The target is a phage protein of 85 residues, and the chain used here may be only one domain of it. The binder is an antibody Fv, made of a heavy chain (VH) and a light chain (VL). Every structure and every binding outcome below was computed, not measured, so none of it should be read as an experimental result.

Target sequence: MDRTRLANIAADITLKHFFTDNDVSVISRNFENGDYAVLIKHVDPRYEYGYEYMGIYNFNSVEVAKERHKIMLEVMAGERLIPDE

Starting binder, VH then VL: VH: DVQLKQSGSSLVQPSQSLSVTCTVSGFSLSDYMIHWVRQSPGKGLEWLGVIFNPGIYDYNAAFISRLSITKDNSKSQVFFKMNSLQARDTAIYYCARAITSIIKKNGRSYWGQGTSVTVSS VL: DIQVTQTPSSLSASLGGKVTITCKTSQDRNTYFAWYQHKPGKGPRLLIHYNSYLQPGIPSRFSGSGSGRDYSFSISNLEPEDIATYYCLQSSQGPTFGGGTKLEIK

A model of the two together, with the target as the first chain:
């Protein structure tokens, strides 16, 4: 997946984060090995340990990135939890 | 199949460090948090901390000064280190992948086999 | 600092009987509990989470309930394989286990 697609996803998630009351944090990371990602952290007592993460990475396919982008927006809207698989 | 395999049991002298390696298979380590829990005779189960990715972790406040959890996604390995061990740290140490949703057909938490650690005086 | 008080610390019960284990939390809002079974030589096994949701493959003789600061877990029709230590876990404000309950069957 190219850098511009991931950057646009990160920008969209970050903008929409400001319009939710849910406990969701958006995290953009560059890793030492050259990988980069946008992540969410969702704090919710329905998780076994009280929170979960989901990420979209530079090495993910466009199909995976689109699916996870949709899931992240649904989590931010309070419509679902981060899935196990 | 999802598996978490831990490095073997150890005998540790007081004030020394513990290192445990958790090697995972059957899933992409980059996508999951790995938790560390111990079971001791005095306190039962205690949550120690969690790592999602390098630089993204949380530690139990009681252990934060002596705990280090790191990982290498390319090796599918998580590394647990705890410094300054004492007799009260004698326990079985576990790595685990927790379930993330209350409604899962296959929503099983996955645990390593445990690493028995004895701190001798 | 969240405290979870699990009672009793040990139980002795007969085959076919029923036992109940209780966890109280110092947390100031309703929370959600998970319940674990732990046997020597194995990792802990999740039985129930979100107070009452049975995990796949766990028999319906295991149940959980509670609200506010008081949460309970019951095993009915006790079987020999139920000999274990049971733990509650509260995840609000960071994960905190209860002290555990050793179950023995006479």
């Amino acid at each position: 997946m190219d850098r511009t697609r991931l950057a646009n996803i990160a920008a969209d998630i970050t903008l929409k984060h400001f319009f939710t009351d849910n406990d969701v944090s958006v995290i953009s990371r560059n890793f030492e090995n050259g990988d980069y990602a946008v992540l969410i952290k969702h704090v919710d007592p329905r998780y076994e340990y009280g929170y979960e993460y989901m990420g979209i990475y530079n090495f993910n396919s466009v199909e995976v990135a689109k699916e996870r982008h949709k899931i992240m927006l649904e989590v931010m809207a309070g419509e679902r939890l981060i899935p196990d698989e | 199949d999802v598996q978490l395999k831990q490095s073997g049991s150890s005998l540790v002298q007081p004030s020394q460090s513990l290192s445990v390696t958790c090697t995972v298979s059957g899933f992409s380590l980059s996508d999951y948090m790995i938790h560390w829990v111990r079971q001791s005779p005095g306190k039962g189960l205690e949550w120690l901390g969690v790592i999602f990715n390098p630089g993204i972790y949380d530690y139990n406040a009681a252990f934060i000064s002596r705990l280090s959890i790191t990982k290498d996604n390319s090796k599918s390995q998580v590394f647990f280190k705890m410094n300054s061990l004492q007799a009260r740290d004698t326990a079985i140490y576990y790595c685990a992948r927790a379930i993330t949703s209350i409604i899962k057909k296959n929503g099983r938490s996955y645990w390593g086999q445990g690493t028995s650690v004895t701190v001798s005086s | 600092d969240i405290q979870v008080t699990q009672t009793p610390s040990s139980l002795s019960a007969s085959l076919g009987g029923k036992v109940t284990i209780t966890c109280k939390t110092s947390q100031d809002r309703n929370t959600y509990f998970a319940w674990y079974q732990h046997k020597p030589g194995k990792g802990p096994r999740l039985l129930i989470h979100y107070n009452s949701y049975l995990q796949p493959g766990i028999p319906s003789r295991f149940s959980g309930s509670g609200s506010g600061r008081d949460y309970s877990f019951s095993i009915s029709n006790l079987e020999p394989e139920d000999i274990a230590t049971y733990y509650c876990l509260q995840s609000s404000q960071g994960p905190t286990f209860g002290g555990g309950t050793k179950l023995e069957i006479k």

Residues are numbered sequentially along each chain, not by an antibody scheme. The site on the target is rich in aromatic and charged residues. Strands supply F31, L39, Y51, Y53 and Y57, along with the charged residues R29, K41 and E52. A loop from P45 to G50 includes R46, Y47, E48 and Y49, the chain's end adds L81 to E85, and R68 comes from a helix.

In the starting model, CDR-H1 and CDR-H2 covered the strands: VH D31 formed a salt bridge with target R68, M33 lay over Y51, E52 and Y53, and P54 sat on F31. CDR-H3 reached E48 and the chain's end, while VL lay mostly against P45, R46, E48 and Y49. This starting binder was the first "current lead", the design against which each mutant was compared.

### Mutant 1: VL Y32R/S91Y

The changes were Y32R in CDR-L1 and S91Y in CDR-L3. Predicted affinity decreased greatly, and the current lead stayed as it was. Before the changes, VL Y32 rested on target P45 and VL S91 on target Y49. Afterwards the model could not place either new side chain reliably. One possible reason is size, since tyrosine is much bulkier than the serine it replaced, but the pair was tested together and neither change can be blamed alone.

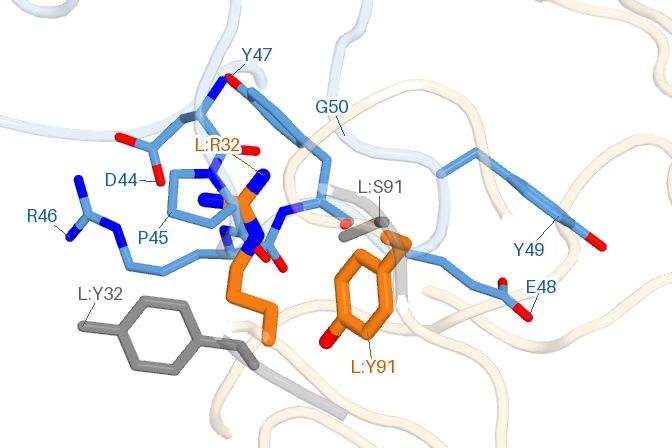
VL Y32R and S91Y near target P45, R46 and Y49, with the old side chains in gray, the new ones in orange and the target in blue, laid onto the earlier pose. The close-ups each come from a single predicted structure, whose polar contacts are dashed; the description keeps to bonds found in a majority of the models.

### Mutant 2: VH D58W/K104H

This mutant joined D58W in CDR-H2 to K104H in CDR-H3. It was far less likely to bind, by the model, and was not carried forward. In the lead, VH D58 hydrogen-bonded to target Y51, and VH K104 lay beside target D84. The mutant's pose was too uncertain to show what replaced those contacts. Tryptophan has no acidic group, and histidine carries a weaker positive charge than lysine, so both swaps may have cost polar or charged pairing. Their separate shares are unknown.

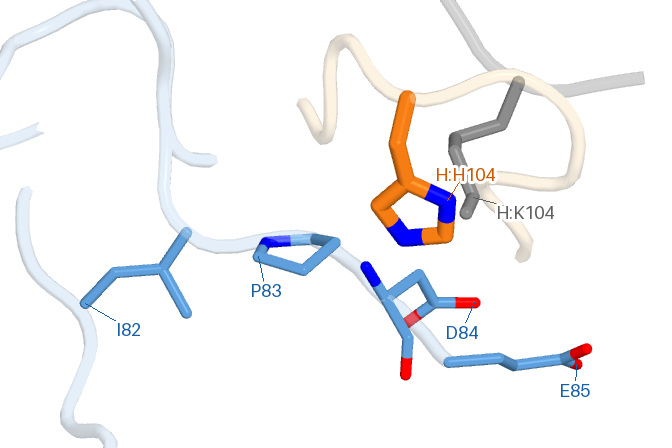
VH K104H beside target P83, D84 and E85, laid onto the earlier pose.

### Mutant 3: VH D31K/P95Q in VL

Here D31K in CDR-H1 of VH was combined with P95Q in CDR-L3 of VL. The mutant was inferior by a wide margin, by the score, so the lead was kept. VH D31 had held target R68 in a salt bridge; K31 only grazed R68 and E85. VL Q95 stayed against target Y49, and its side chain gained a hydrogen bond to that residue's backbone. The likelier culprit is therefore the reversed charge, which set lysine near arginine, although the pair was never separated. CDR-H2 also shifted its contacts, with P54 losing its backbone hydrogen bond to target R29.

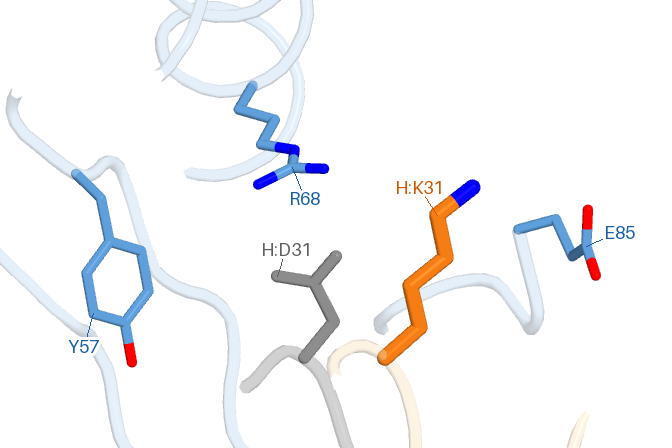
VH D31K near target R68 and E85.

### Mutant 4: VH I99V

I99V trimmed a side chain in CDR-H3. Computed binding went up, and the mutant became the current lead. Position 99 kept its backbone hydrogen bond to target E48, but the shorter valine no longer lay against that residue. Neighboring VH T100 also lost its contact with target Y47 and its side chain's hydrogen bond to the backbone of I82. The listed contacts thus shrank while the prediction improved, and they do not explain the gain.

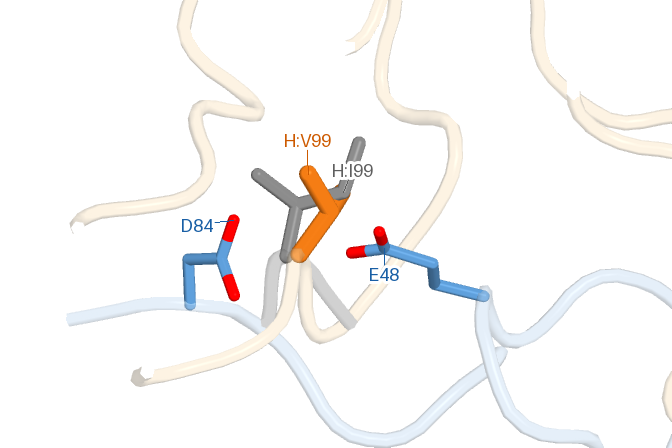
VH I99V at target E48, with D84 nearby.

### Mutant 5: VH S101T

S101T added a methyl group in CDR-H3, beside the V99 now carried in the lead. Predicted affinity hardly moved, and the lead was retained. Serine had rested on target L81; threonine made only light contact with R46, L81 and D84. The two residues are both small and carry a hydroxyl, which may be why the exchange was neutral.

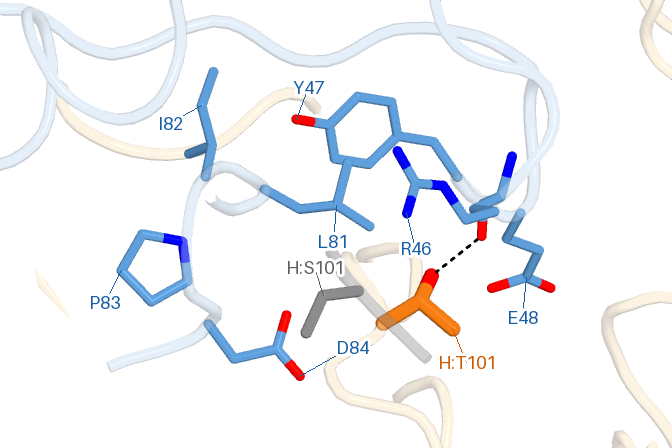
VH S101T among target R46, L81 and D84.

### Mutant 6: VH P54L

P54L replaced a proline in CDR-H2. The mutant was less likely to bind, by the model, and the lead did not change. Proline's backbone had hydrogen-bonded to target R29. Leucine lost that bond and touched R29 and F31 only lightly. Leucine is greasy enough to suit F31, so hydrophobicity alone did not seem to be what this position needed.

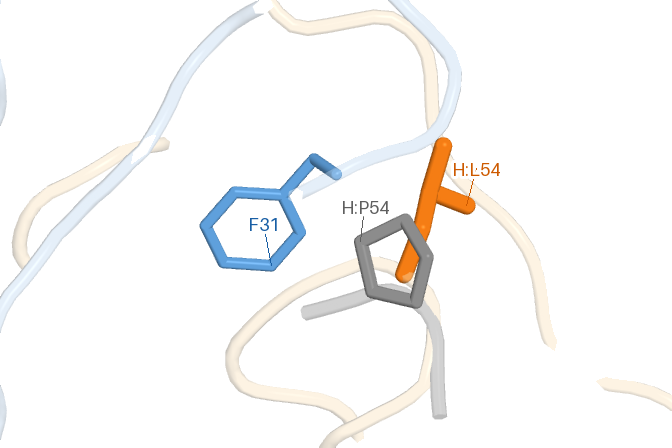
VH P54L facing target F31.

### Mutant 7: VH P54Y

P54Y put an aromatic ring at the same CDR-H2 position. Computed binding went down sharply, and the lead stayed in place. Tyrosine did lie against target F31 and N33, but the backbone hydrogen bond to R29 was gone. Across the interface, VL S91 lost its contact with target Y49, while VL Q93 picked up one with Y51. The added aromatic contact evidently did not make up for the losses.

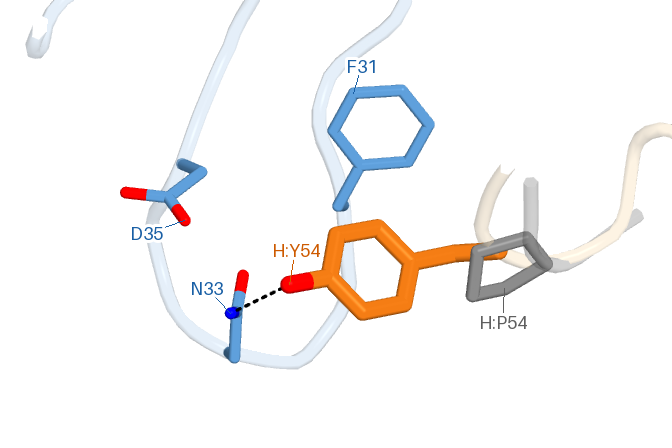
VH P54Y with target F31 and N33.

### Mutant 8: VH I102V

I102V shortened another CDR-H3 side chain. By the score it was level with the lead, which was kept. Isoleucine had lain against target R46, and valine did the same. Both are branched hydrophobic residues, so the similar result fits the similar contact.

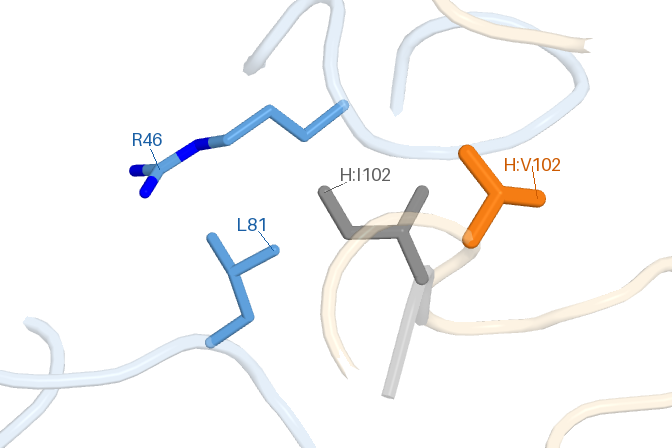
VH I102V against target R46, with L81 nearby.

### Mutant 9: VH S30T/I103T

S30T in CDR-H1 was joined to I103T in CDR-H3. The mutant was superior by the score, and both changes were carried forward with I99V in the new current lead. S30 had given a backbone hydrogen bond to target Y57; T30 merely brushed Y57 and F59. Position 103 had no steady target contact before or after. VH N53 also came away from F31, and VL Y50 from P45. The contacts do not account for the improvement, and the credit cannot be divided between the two changes.

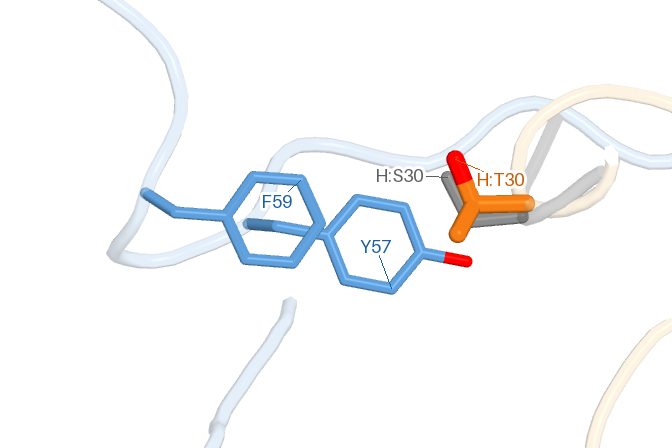
VH S30T near target Y57 and F59.

### Mutant 10: VH S101T

S101T came up again, this time on the lead carrying T30, V99 and T103. Predicted affinity was again about the same, and S101 remained. Serine now rested on target P83, whereas threonine made a backbone hydrogen bond to D84. VH N53 regained its contact with F31 and V99 lay against E48. Even with these extra contacts, the two small hydroxyl residues looked interchangeable here.

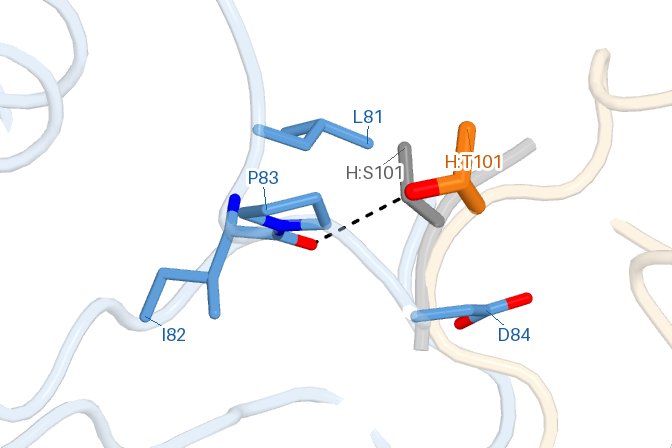
VH S101T beside target P83 and D84.

### Mutant 11: VH P54Q

P54Q placed a polar, uncharged side chain at the CDR-H2 proline. It was far less likely to bind, by the model, and the lead held. The backbone hydrogen bond from P54 to target R29 could not be traced in the mutant, because its pose was unreliable. Leucine, tyrosine and glutamine had now all fared worse than proline here. What they share is the loss of proline's rigid ring, which may matter more than the character of the replacement.

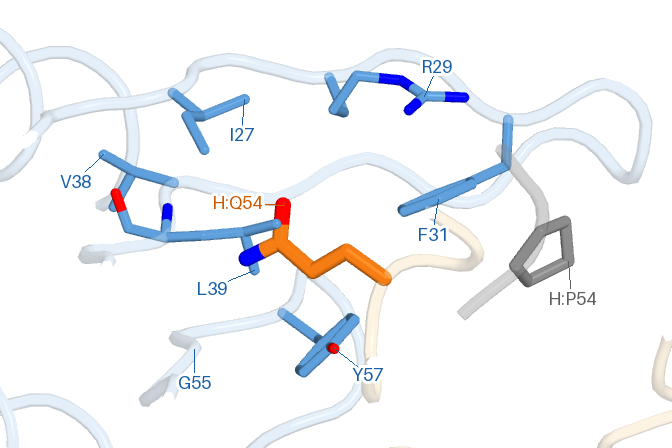
VH P54Q in the region of target R29 and F31, laid onto the earlier pose.

### Mutant 12: VL Y32F

Y32F removed only the hydroxyl from the CDR-L1 tyrosine. Computed binding stayed where it was, and so did the lead. Tyrosine had lain against target P45 and R46; phenylalanine kept P45 alone. Nearby, the side chain of VL H49 gained a hydrogen bond to the backbone of E48, while VH I56 lost its contact with R29. The tyrosine hydroxyl therefore seemed to contribute little.

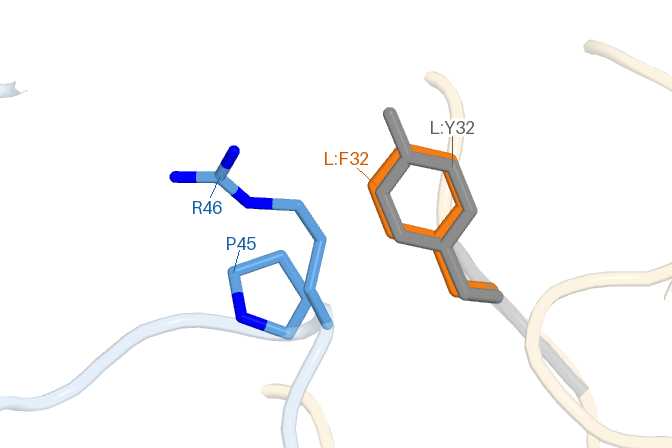
VL Y32F at target P45 and R46.

### Mutant 13: VH S109I

S109I enlarged a residue late in CDR-H3. Predicted affinity fell a long way, and the change was dropped. Serine had only skimmed target E48, whereas isoleucine pressed against it. VH V99 then lost its backbone hydrogen bond to E48, and VL S91 left Y49, though VL Q93 gained contacts with K41 and Y51. A bulky hydrophobic side chain is a poor partner for a charged glutamate, which may be part of the cause.

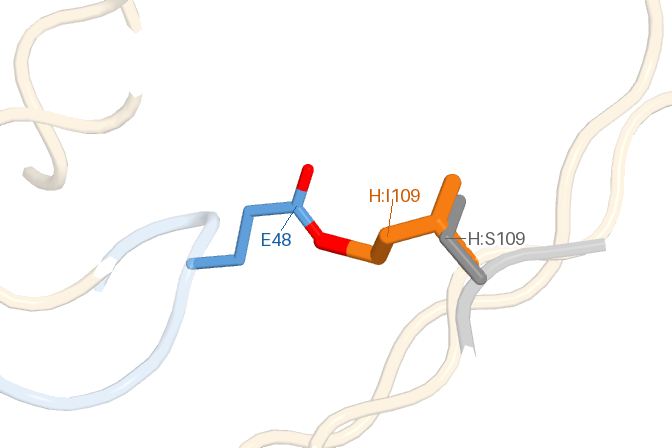
VH S109I next to target E48.

### Mutant 14: VH M33E

M33E introduced an acid in the middle of CDR-H1. The mutant was inferior by far, by the score, and the lead was unchanged. Methionine had covered target Y51, E52 and Y53. Glutamate kept only Y53 and sat close to E52, another negative charge. Repulsion between the two is the probable reason. VH D58 also lost its hydrogen bond to Y51, and new contacts from T30, V50 and N53 did not compensate.

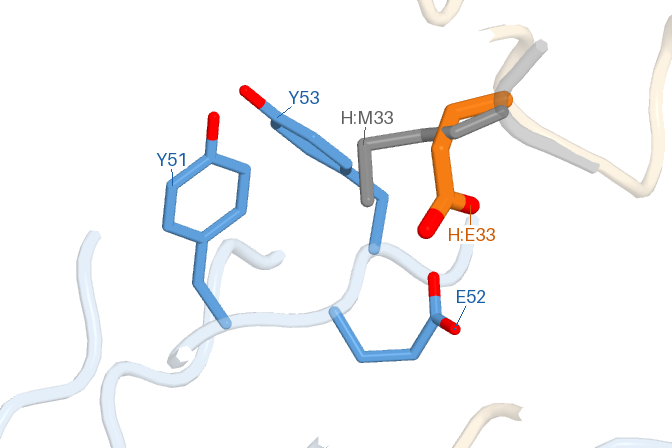
VH M33E among target Y51, E52 and Y53.

### Mutant 15: VH V50P/Y32Q in VL

V50P in CDR-H2 of VH was paired with Y32Q in CDR-L1 of VL. Computed binding went down, and neither change was kept. VH position 50 touched target Y51 only lightly in both versions. VL Q32 still met P45 but lost R46. Elsewhere VH D58 formed a salt bridge with K41, while I56 left R29 for I27. The contacts do not settle the cause, and the two changes cannot be told apart.

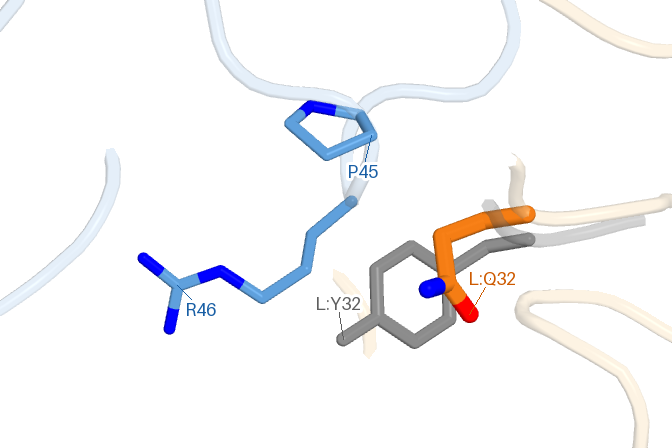
VL Y32Q at target P45 and R46.

### Mutant 16: VL Y32G

Y32G cut the CDR-L1 side chain away entirely. Predicted affinity increased, and G32 joined T30, V99 and T103 in the current lead. Tyrosine's contacts with target P45 and R46 shrank to a light touch on P45. VL Y50 moved onto P45, and VH S101 gained a backbone hydrogen bond to D84, although VL S91 lost its side chain's hydrogen bond to the backbone of E48. Removing bulk may have let neighboring residues settle closer to the target.

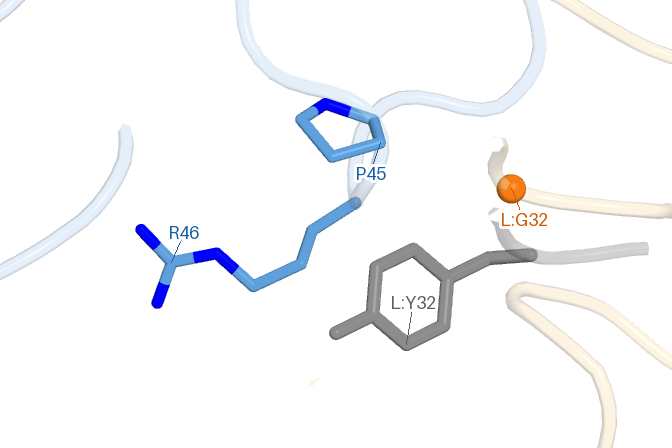
VL Y32G near target P45 and R46.

### Mutant 17: VH P54S

P54S tested a small polar residue at the CDR-H2 proline. It was much less likely to bind, by the model, and P54 stayed. Proline had contributed its backbone hydrogen bond to target R29 and a contact with F31; serine's pose was too uncertain to read. Small size did not rescue the position, which again fits a need for proline itself.

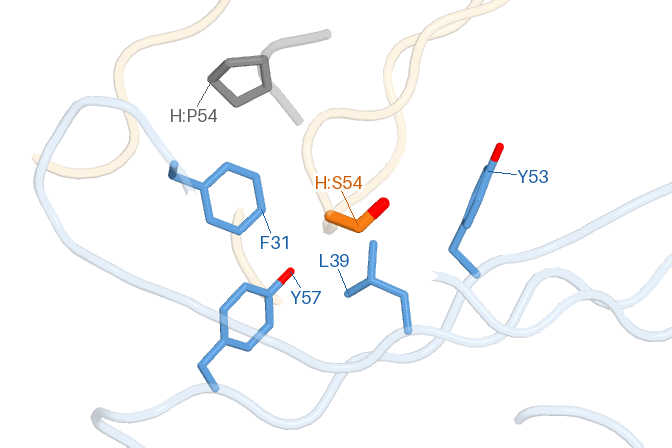
VH P54S near target F31 and Y53, laid onto the earlier pose.

### Mutant 18: VH S28P/G32Y in VL

S28P in CDR-H1 of VH was combined with G32Y in CDR-L1 of VL, which restored the original tyrosine. Predicted affinity was much the same, and the lead was kept. VH position 28 had no steady target contact in either version. VL Y32 settled on target P45 again, and the side chain of S91 recovered its hydrogen bond to the backbone of E48. Either S28P offset a loss from restoring tyrosine, or glycine's advantage was small; the pair cannot say which.

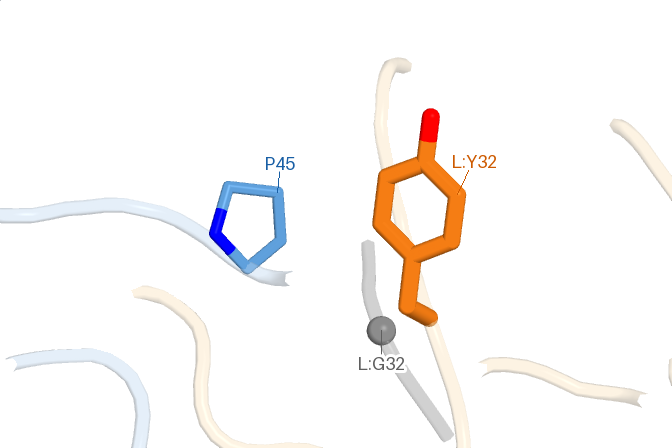
VL G32Y at target P45.

### The final design

The best design overall was mutant 16, which carried S30T, I99V and I103T in VH and Y32G in VL. Against the starting binder, its predicted affinity was far higher.

Final binder, VH then VL: VH: DVQLKQSGSSLVQPSQSLSVTCTVSGFSLTDYMIHWVRQSPGKGLEWLGVIFNPGIYDYNAAFISRLSITKDNSKSQVFFKMNSLQARDTAIYYCARAVTSITKKNGRSYWGQGTSVTVSS VL: DIQVTQTPSSLSASLGGKVTITCKTSQDRNTGFAWYQHKPGKGPRLLIHYNSYLQPGIPSRFSGSGSGRDYSFSISNLEPEDIATYYCLQSSQGPTFGGGTKLEIK

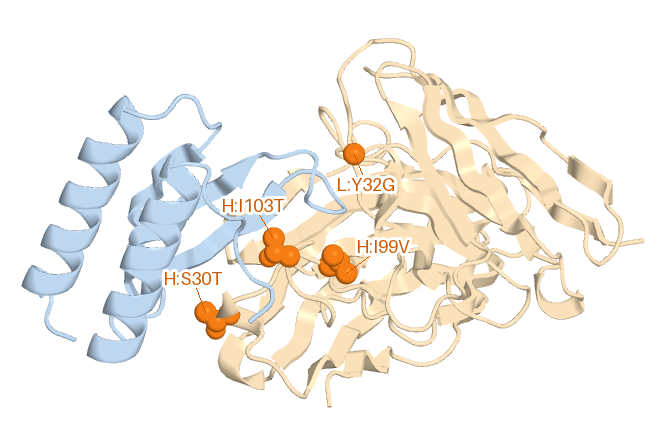
The whole final complex, with the target in pale blue, the binder in pale orange and the changed side chains as orange spheres.

### What this target wants from a binder

The clearest lesson sits in CDR-H2. The predictions favor proline at VH 54, where its backbone meets target R29 and its ring meets F31: leucine, tyrosine, glutamine and serine all did worse. In CDR-H1, they favor an uncharged, hydrophobic residue such as M33 over the Y51 to Y53 strand, and disfavor an acid beside E52. An acid at VH 31 suits R68, and D58 suits Y51, but both were tested only in pairs, so that advice is less certain.

In CDR-H3, valine was favored over isoleucine at 99, where the backbone holds E48. Position 101 accepted serine or threonine, and 102 accepted isoleucine or valine against R46. Position 109 should stay small, since isoleucine was strongly disfavored near E48. T30 and T103 are worth keeping together, as their effects were never separated.

In VL, the predictions give no sign that a large side chain is needed at 32. Phenylalanine matched tyrosine, and glycine beat it when tested alone, though the last mutant leaves the size of that gain in doubt. Arginine and glutamine there appeared only in losing pairs. Target Y49 is met by VH H35 and W47 and by VL L89, S91 and P95. Most of these were never varied alone, so the safest course is to leave that cluster intact.